# Fitting a minibinder to a DUF218 domain-containing protein

An arginine stands on a β-strand of the target, offering both a positive charge and a long hydrocarbon stem, with a helix and the N-terminal loop completing most of the site. The target is a DUF218 domain-containing protein from Actinomycetes, and its partner is a 67-residue minibinder. All structures and binding changes here are computed, not measured.

Target sequence: MLPVVPAHVDAIVELAGPGLEDRDRLAVELAREHRADYLVQSTLPEDAASGRCLPPQPGITILCFHPDPDTTQGEAEAIEGLARRYNWGSVVLVTTADHAKRATLRVTRCFPGRVYVITSHLPPAYWFRQIPYQWAASAKALLVQRQC

Starting design: MIVILEFYHPKKDVTVYVAFKSASDDGHTDDPDRIHRDNMALLREAARVIREMEAKGFILLEVEIIA

The two are predicted to dock like this:
Amino acid sequence: MLPVVPAHVDAIVELAGPGLEDRDRLAVELAREHRADYLVQSTLPEDAASGRCLPPQPGITILCFHPDPDTTQGEAEAIEGLARRYNWGSVVLVTTADHAKRATLRVTRCFPGRVYVITSHLPPAYWFRQIPYQWAASAKALLVQRQC
Amino acid sequence: MIVILEFYHPKKDVTVYVAFKSASDDGHTDDPDRIHRDNMALLREAARVIREMEAKGFILLEVEIIA
Repeated sequence: MLPVVPAHVDAIVELAGPGLEDRDRLAVELAREHRADYLVQSTLPEDAASGRCLPPQPGITILCFHPDPDTTQGEAEAIEGLARRYNWGSVVLVTTADHAKRATLRVTRCFPGRVYVITSHLPPAYWFRQIPYQWAASAKALLVQRQC
Repeated sequence: MIVILEFYHPKKDVTVYVAFKSASDDGHTDDPDRIHRDNMALLREAARVIREMEAKGFILLEVEIIA
């Protein structure tokens, strides 16, 4: 069983990007563990139109979308729309390590619920973060236009 | 206020982010007492999640707080 904080979230959302096989494997594994009622993939327009972007899972609704714009911001906006339509309060995103922080921030700005993100590998920078003083909380103030 | 927590599980070799937004971070709330209360509630929730994740074998790598 993959160690995500809650045993269950409303939706598993696989984001687009390189390494599709690893992301598919993680997303399907979470679905087979019945960690969500929805299994969702950001995919190409033709796969989104067909609704067959991922293999069917018993008792789980498959949703496929293509973001507009085709960016992480577009994915965050699509997740907000789906969350309002299907009344989601929690999601787990499946993405690559190099995009995980950006995806986390973008989706959290759009989606008012709880956001979890999982990747299969530690980013290369992890080595420097194991030093104990890296456990101290850090704070940033963003002077940027807030989207969503 | 947004809080982003980054965790790593060495035995499973996975990285997990957990993120929360305070109830008053909706673009419509400007009562400073309510903002303060909601921000403190968010930080208490973050502390609870940290304890839960550490009990599951995760290591906390980073806490990011965005006003």

Binder strand 2 pairs with the strand bearing that arginine, target R114, while binder strand 1 rests against the target helix. Each design is compared with the current lead, initially the starting sequence.

## Design 1: A19G

Problem. Is the A19G variant predicted to bind less well than the starting design?

Solution. No, it is predicted to bind better. Position 19, on strand 2, keeps its backbone hydrogen bond to target V115 but stops touching T108. Binder Y17 gains contact with target T104, although salt bridges to target R129 disappear. Removing the methyl group may let the strand settle against the target helix. A19G is carried forward.

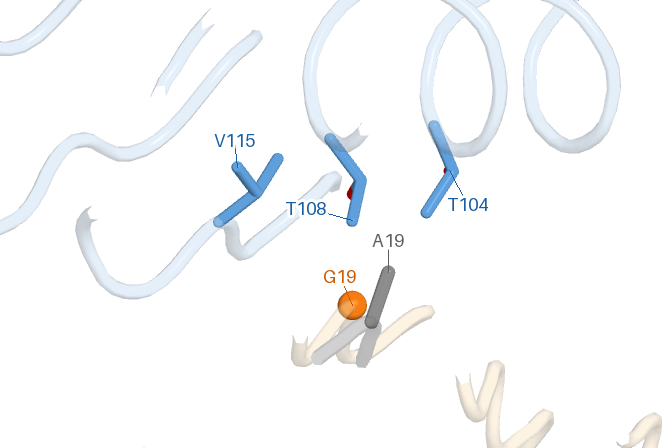
A19G beside target T104, T108 and V115, with the old side chain gray, the new one orange and target residues blue. Throughout, dashed lines are the polar contacts of just the one model drawn; the description keeps to bonds found in a majority of the models.

## Design 2: V18Y and K56A

Problem. Would dropping the V18Y/K56A design mean missing a better predicted binder?

Solution. No, predicted binding declines. On strand 2, Y18 adds a hydrogen bond to its contact with target Y116, while on the binder helix, alanine loses the lysine's contact with target V5. Either mutation could be responsible, and neither is kept.

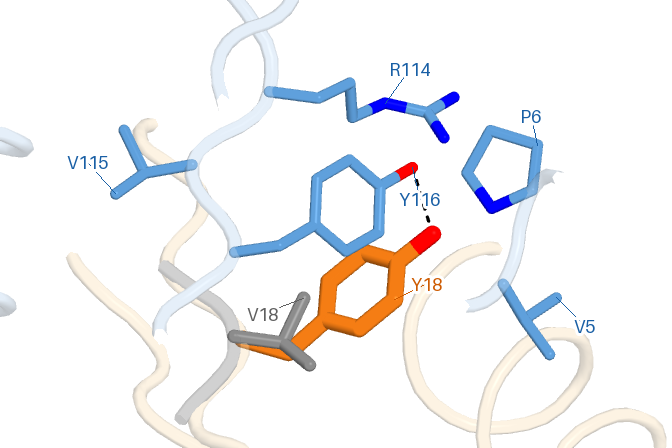
V18Y with target R114, V115 and Y116.

## Design 3: T15I and F58Y

Problem. Are T15I and F58Y expected to make the binder stick better?

Solution. No, predicted binding stays roughly where it was. The binder shifts, and position 15 on strand 2 trades backbone pairing with target T119 for nonpolar contact with L122 and Y126. Loop residue 58 now hydrogen-bonds to the backbone of target P3 instead of resting against it. Gains and losses may cancel, and the current lead stays.

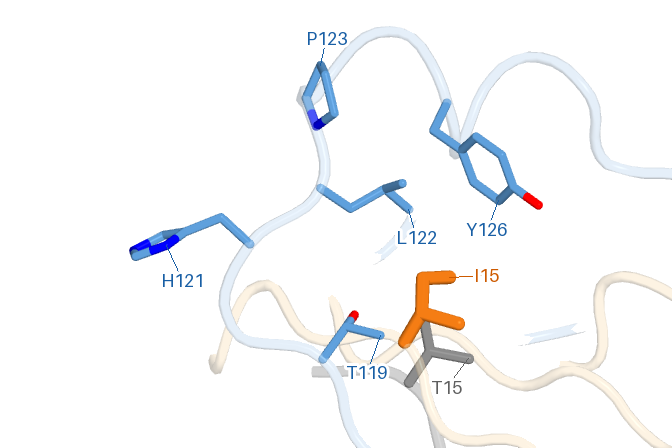
T15I with target T119, L122 and Y126.

## Design 4: E6M and G19N

Problem. Sort E6M with G19N by predicted effect: stronger binder, weaker binder or no change?

Solution. A weaker predicted binder. On strand 1, M6 replaces a hydrogen bond to target Y126 with packing against P123 and Y126. N19 adds contacts with target T104, T108 and V115, but binder Y17 loses target T104. Asparagine may crowd the seam, though its effect is not isolated. Both mutations are dropped.

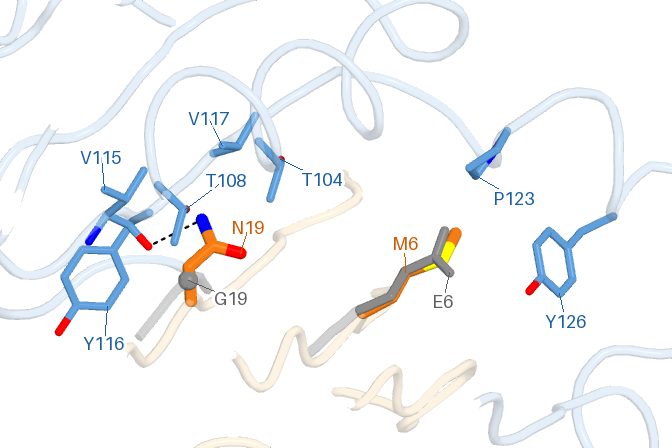
G19N and E6M with target T104, T108, V115, P123 and Y126.

## Design 5: E6G

Problem. With E6G in the binder, would the modelled complex be more or less stable?

Solution. More stable, by prediction. Glycine gives up the hydrogen bond to target Y126 and makes no lasting contact itself. Binder V16 and F58 now reach target V4, and binder L61 meets target L122, while some packing elsewhere is lost. The benefit is probably indirect, through altered seating. E6G joins the current lead.

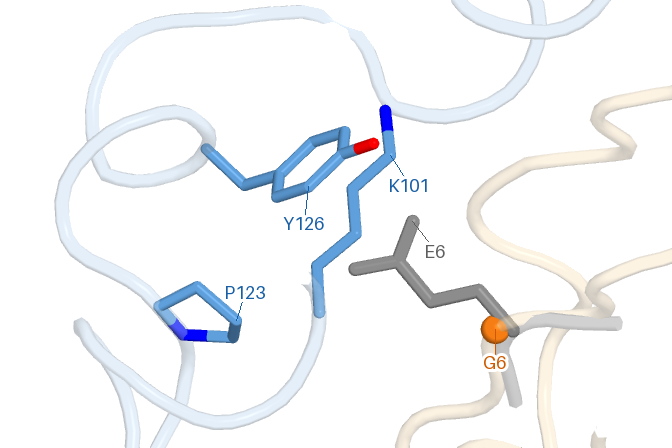
E6G with target K101, P123 and Y126.

## Design 6: D13S and G19F

Problem. How do D13S and G19F affect predicted recognition of the target?

Solution. Predicted recognition suffers greatly, and the binder cannot be placed reliably. In the current lead, these strand 2 positions pair with the backbones of target H121 and V115, respectively. A phenyl ring may not fit where glycine sits, but D13S could also contribute. Neither is kept.

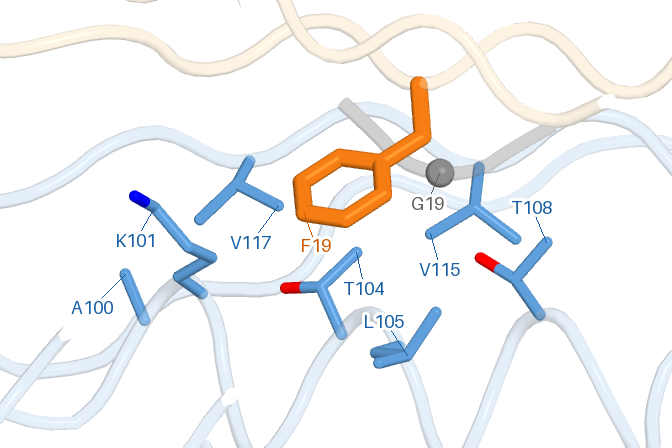
G19F with target T104, L105, T108 and V115.

## Design 7: V14S and F20M

Problem. Would a variant with V14S and F20M be expected to bind less well than the current lead?

Solution. No, it is expected to bind better. On strand 2, position 14 moves from target I118 to P3, and methionine takes over phenylalanine's contact with target R114. Binder K21 gains target P112, while backbone pairing with target T119 and H121 is lost. Flexible methionine may suit the arginine's stem, but the credit cannot be divided. Both are carried forward.

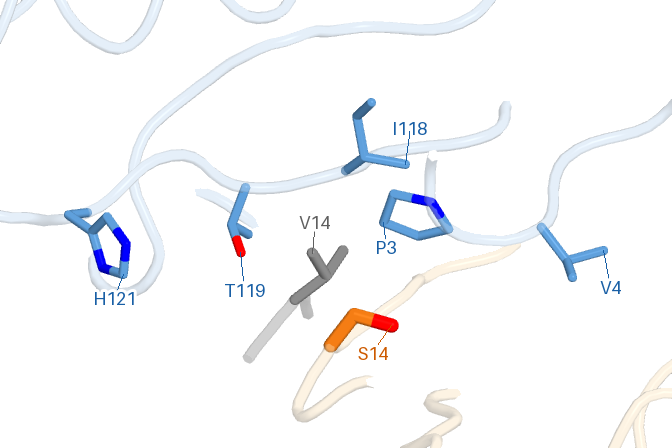
V14S with target P3, V4 and I118.

## Design 8: K56E

Problem. If K56E were left off the panel, would a better predicted binder be missed?

Solution. No, it is predicted to bind about the same. This helix position touches target V4 with either charge, suggesting that the contact uses the hydrocarbon portion common to both side chains. Binder V16 gains target P3 without evident benefit. The current lead is unchanged.

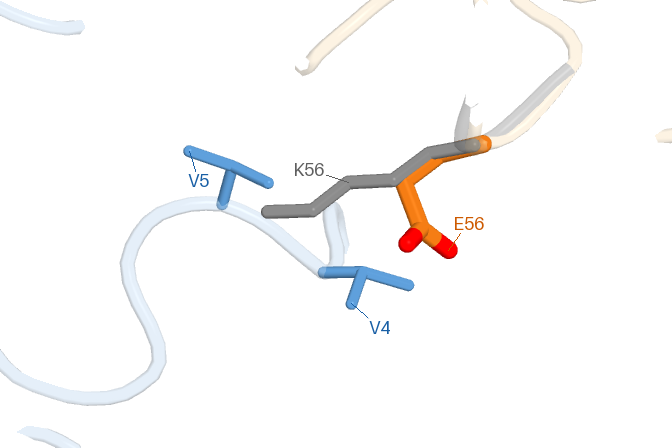
K56E with target V4 and V5.

## Design 9: S14T and Y17I

Problem. Do S14T and Y17I tighten the binder's predicted hold?

Solution. No, they make predicted binding worse. On strand 2, T14 still touches target P3. I17 retains target A100, T104 and the backbone pairing with V117, but exchanges K101 for W127. Tyrosine's flat ring may cover the lysine's stem better than a branched side chain can, although S14T is not ruled out. Both are dropped.

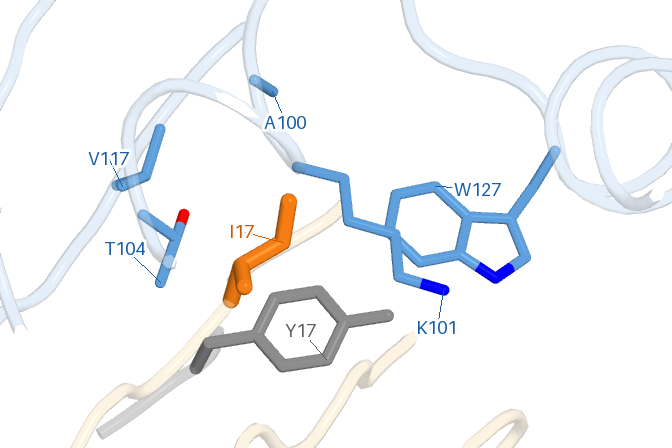
Y17I with target A100, K101, T104 and W127.

## Design 10: S14N and G19Q

Problem. Where does the prediction place S14N with G19Q: stronger, weaker or unchanged?

Solution. Predicted binding is far weaker. No trustworthy bound arrangement emerges, so the former contacts, S14 with target P3 and G19 with target V115, cannot be followed. Crowding at position 19 again fits, with the caveat of a second mutation. Neither is kept.

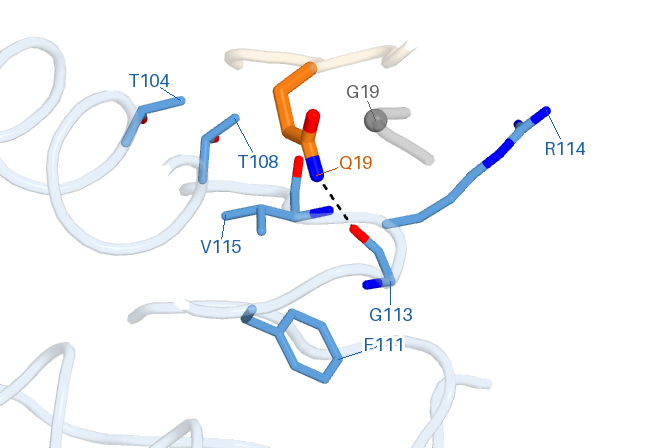
G19Q with target T104, T108, F111 and V115.

## Design 11: K56E and A67N

Problem. Would K56E with A67N raise or lower the computed stability of the complex?

Solution. Computed stability rises. E56 maintains the contact with target V4, and the binder's last residue, previously without a stable contact, now grazes target R146. Since K56E alone changed little, the gain points to A67N or the combination. A polar amide could suit the arginine, but so faint a contact explains little. Both enter the current lead.

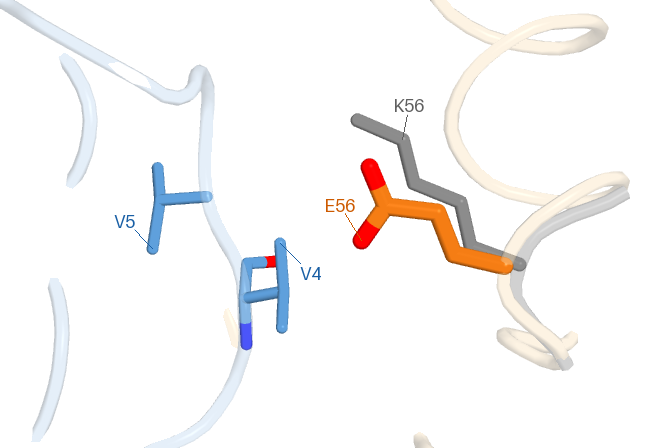
K56E beside target V4 and V5.

## Design 12: M20I and E56R

Problem. What happens to modelled recognition with M20I and E56R?

Solution. Modelled recognition deteriorates sharply. I20 still touches target R114, and position 56 moves from target V4 to V5. Binder V18 loses target R114, and binder K21 loses target T108. Isoleucine's branching near the backbone may disturb these strand neighbours, though E56R may share the blame. Both are dropped.

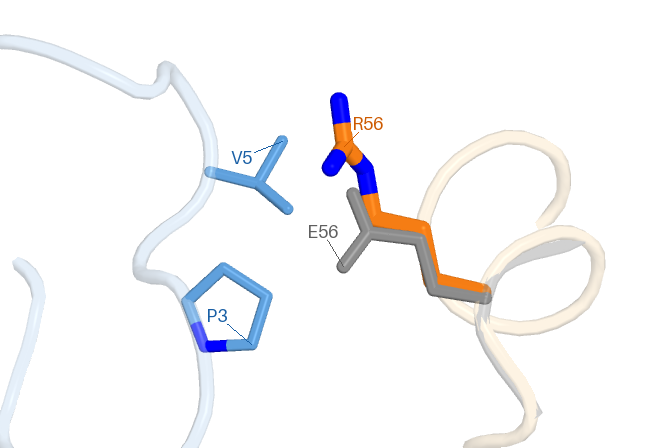
E56R with target P3 and V5, the old binder overlaid on the new pose.

## Design 13: K21F

Problem. Is the K21F variant predicted to bind less well than the current lead?

Solution. Yes, predicted binding is far poorer. On strand 2, lysine lies against target T108 and P112 and hydrogen-bonds to the backbone of R109. Phenylalanine retains only P112. Backbone carbonyls near the end of the target helix probably favor a positive hydrogen-bond donor, which a phenyl ring cannot supply. K21 stays.

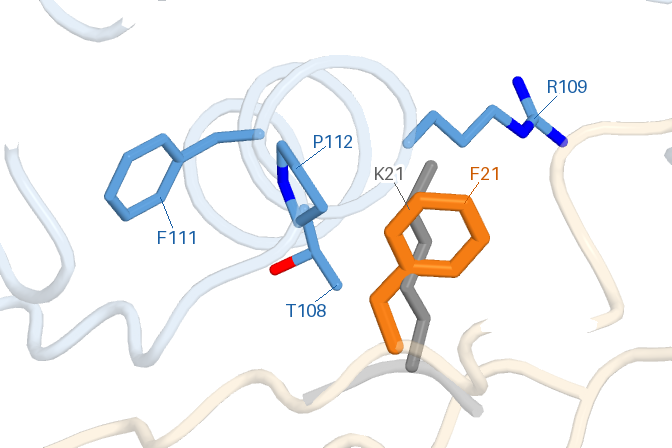
K21F with target T108, R109 and P112, the old binder overlaid on the new pose.

## Design 14: K12Q and F58I

Problem. Would skipping K12Q with F58I mean overlooking a better predicted binder?

Solution. No, binding is predicted to fall. Both positions lie in binder loops. Where lysine only brushes target L2 and V4, Q12 contacts target M1 and hydrogen-bonds to the L2 backbone. Position 58 leaves target P3 for V4, which binder E56 no longer touches. Losing an aromatic ring against proline may outweigh the gains, but neither mutation is tested alone. Neither is kept.

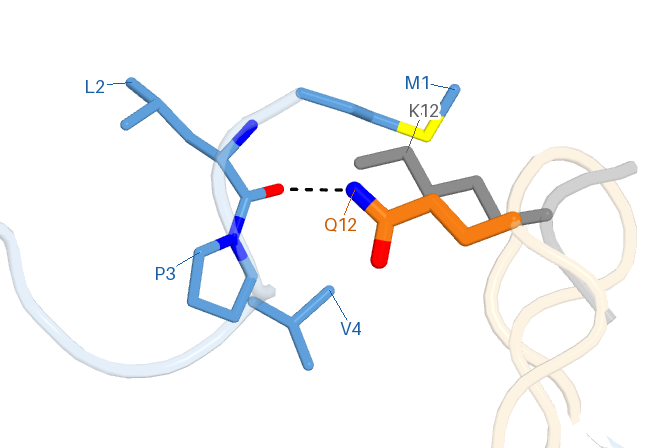
K12Q with target M1, L2, P3 and V4, the old binder overlaid on the new pose.

## Design 15: V18L and M20K

Problem. Are V18L and M20K predicted to improve the binder's grip?

Solution. No, predicted binding becomes much worse. On strand 2, L18 keeps target Y116 but loses R114. K20 still touches target R114 and adds G113 and a hydrogen bond to the P112 backbone. Binder K21 and E45 lose their packing against target T108 and R114, respectively. Positive charge beside the arginine and extra bulk at 18 are both plausible causes. The current lead stays.

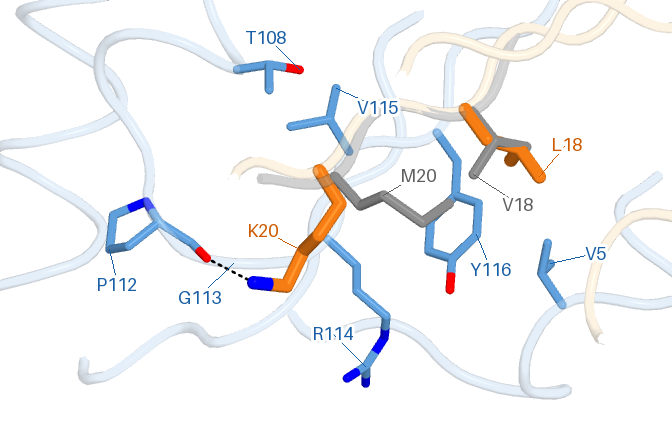
V18L and M20K with target P112, R114 and Y116, the old binder overlaid on the new pose.

## Design 16: N67V

Problem. If N67V went into the binder, would the predicted complex be more or less stable?

Solution. It is predicted to be less stable. Valine loses the terminal asparagine's light contact with target R146. This agrees with design 11 in suggesting a preference for a polar residue, although the contact is too slight to settle why. N67 stays.

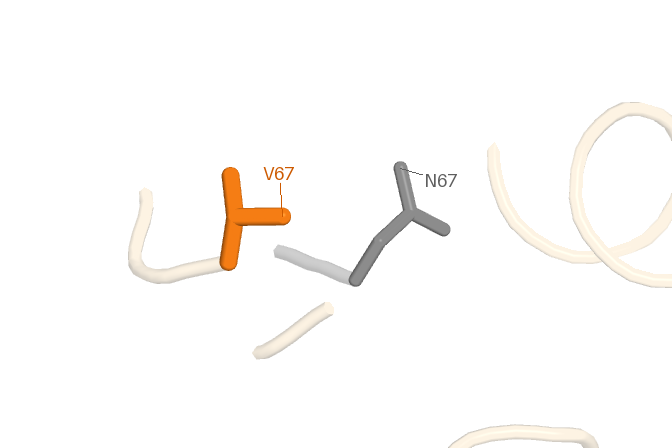
N67V, with no target residue close enough to be drawn.

## What the target wants from a binder

The best overall is design 11, which carries E6G, V14S, A19G, F20M, K56E and A67N. It is predicted to bind far better than the start, and its interface is modelled with confidence.

Final design: MIVILGFYHPKKDSTVYVGMKSASDDGHTDDPDRIHRDNMALLREAARVIREMEAEGFILLEVEIIN

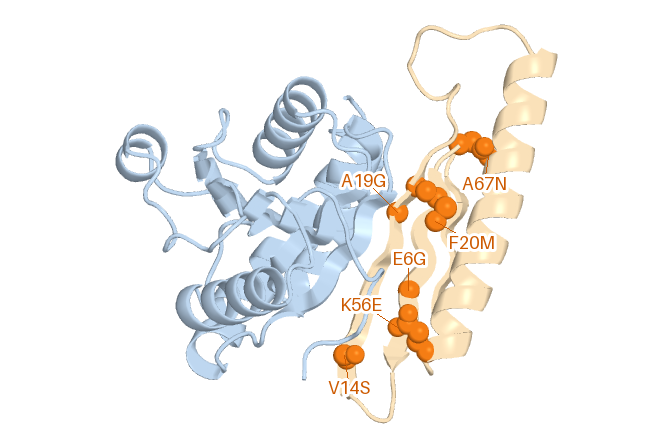
The final complex, with the target pale blue, the binder pale orange and side chains that differ from the start as orange spheres.

The predictions favor an interface centred on binder strand 2, where Y17 and G19 pair with the backbones of target V117 and V115. They favor glycine at 19 and lysine at 21, both tested singly. Paired mutations suggest an aromatic ring at 17, compact valine at 18 and flexible, uncharged methionine at 20 beside target R114.

Around this strand, nonpolar binder I2 and I4 cover the target helix, binder E45 forms a salt bridge with target R114, and binder E62 and E64 do so with target K101, though none of these is varied. Binder F58 rests against target P3. Glycine at 6 and asparagine at 67 are favored despite little direct contact, while 56 accepts lysine or glutamate.

The predictions argue against larger residues at 19 and phenylalanine at 21 and, less certainly, against branching or positive charge at 20. New hydrogen bonds alone are a poor guide, since several designs gain them and are still predicted to bind worse.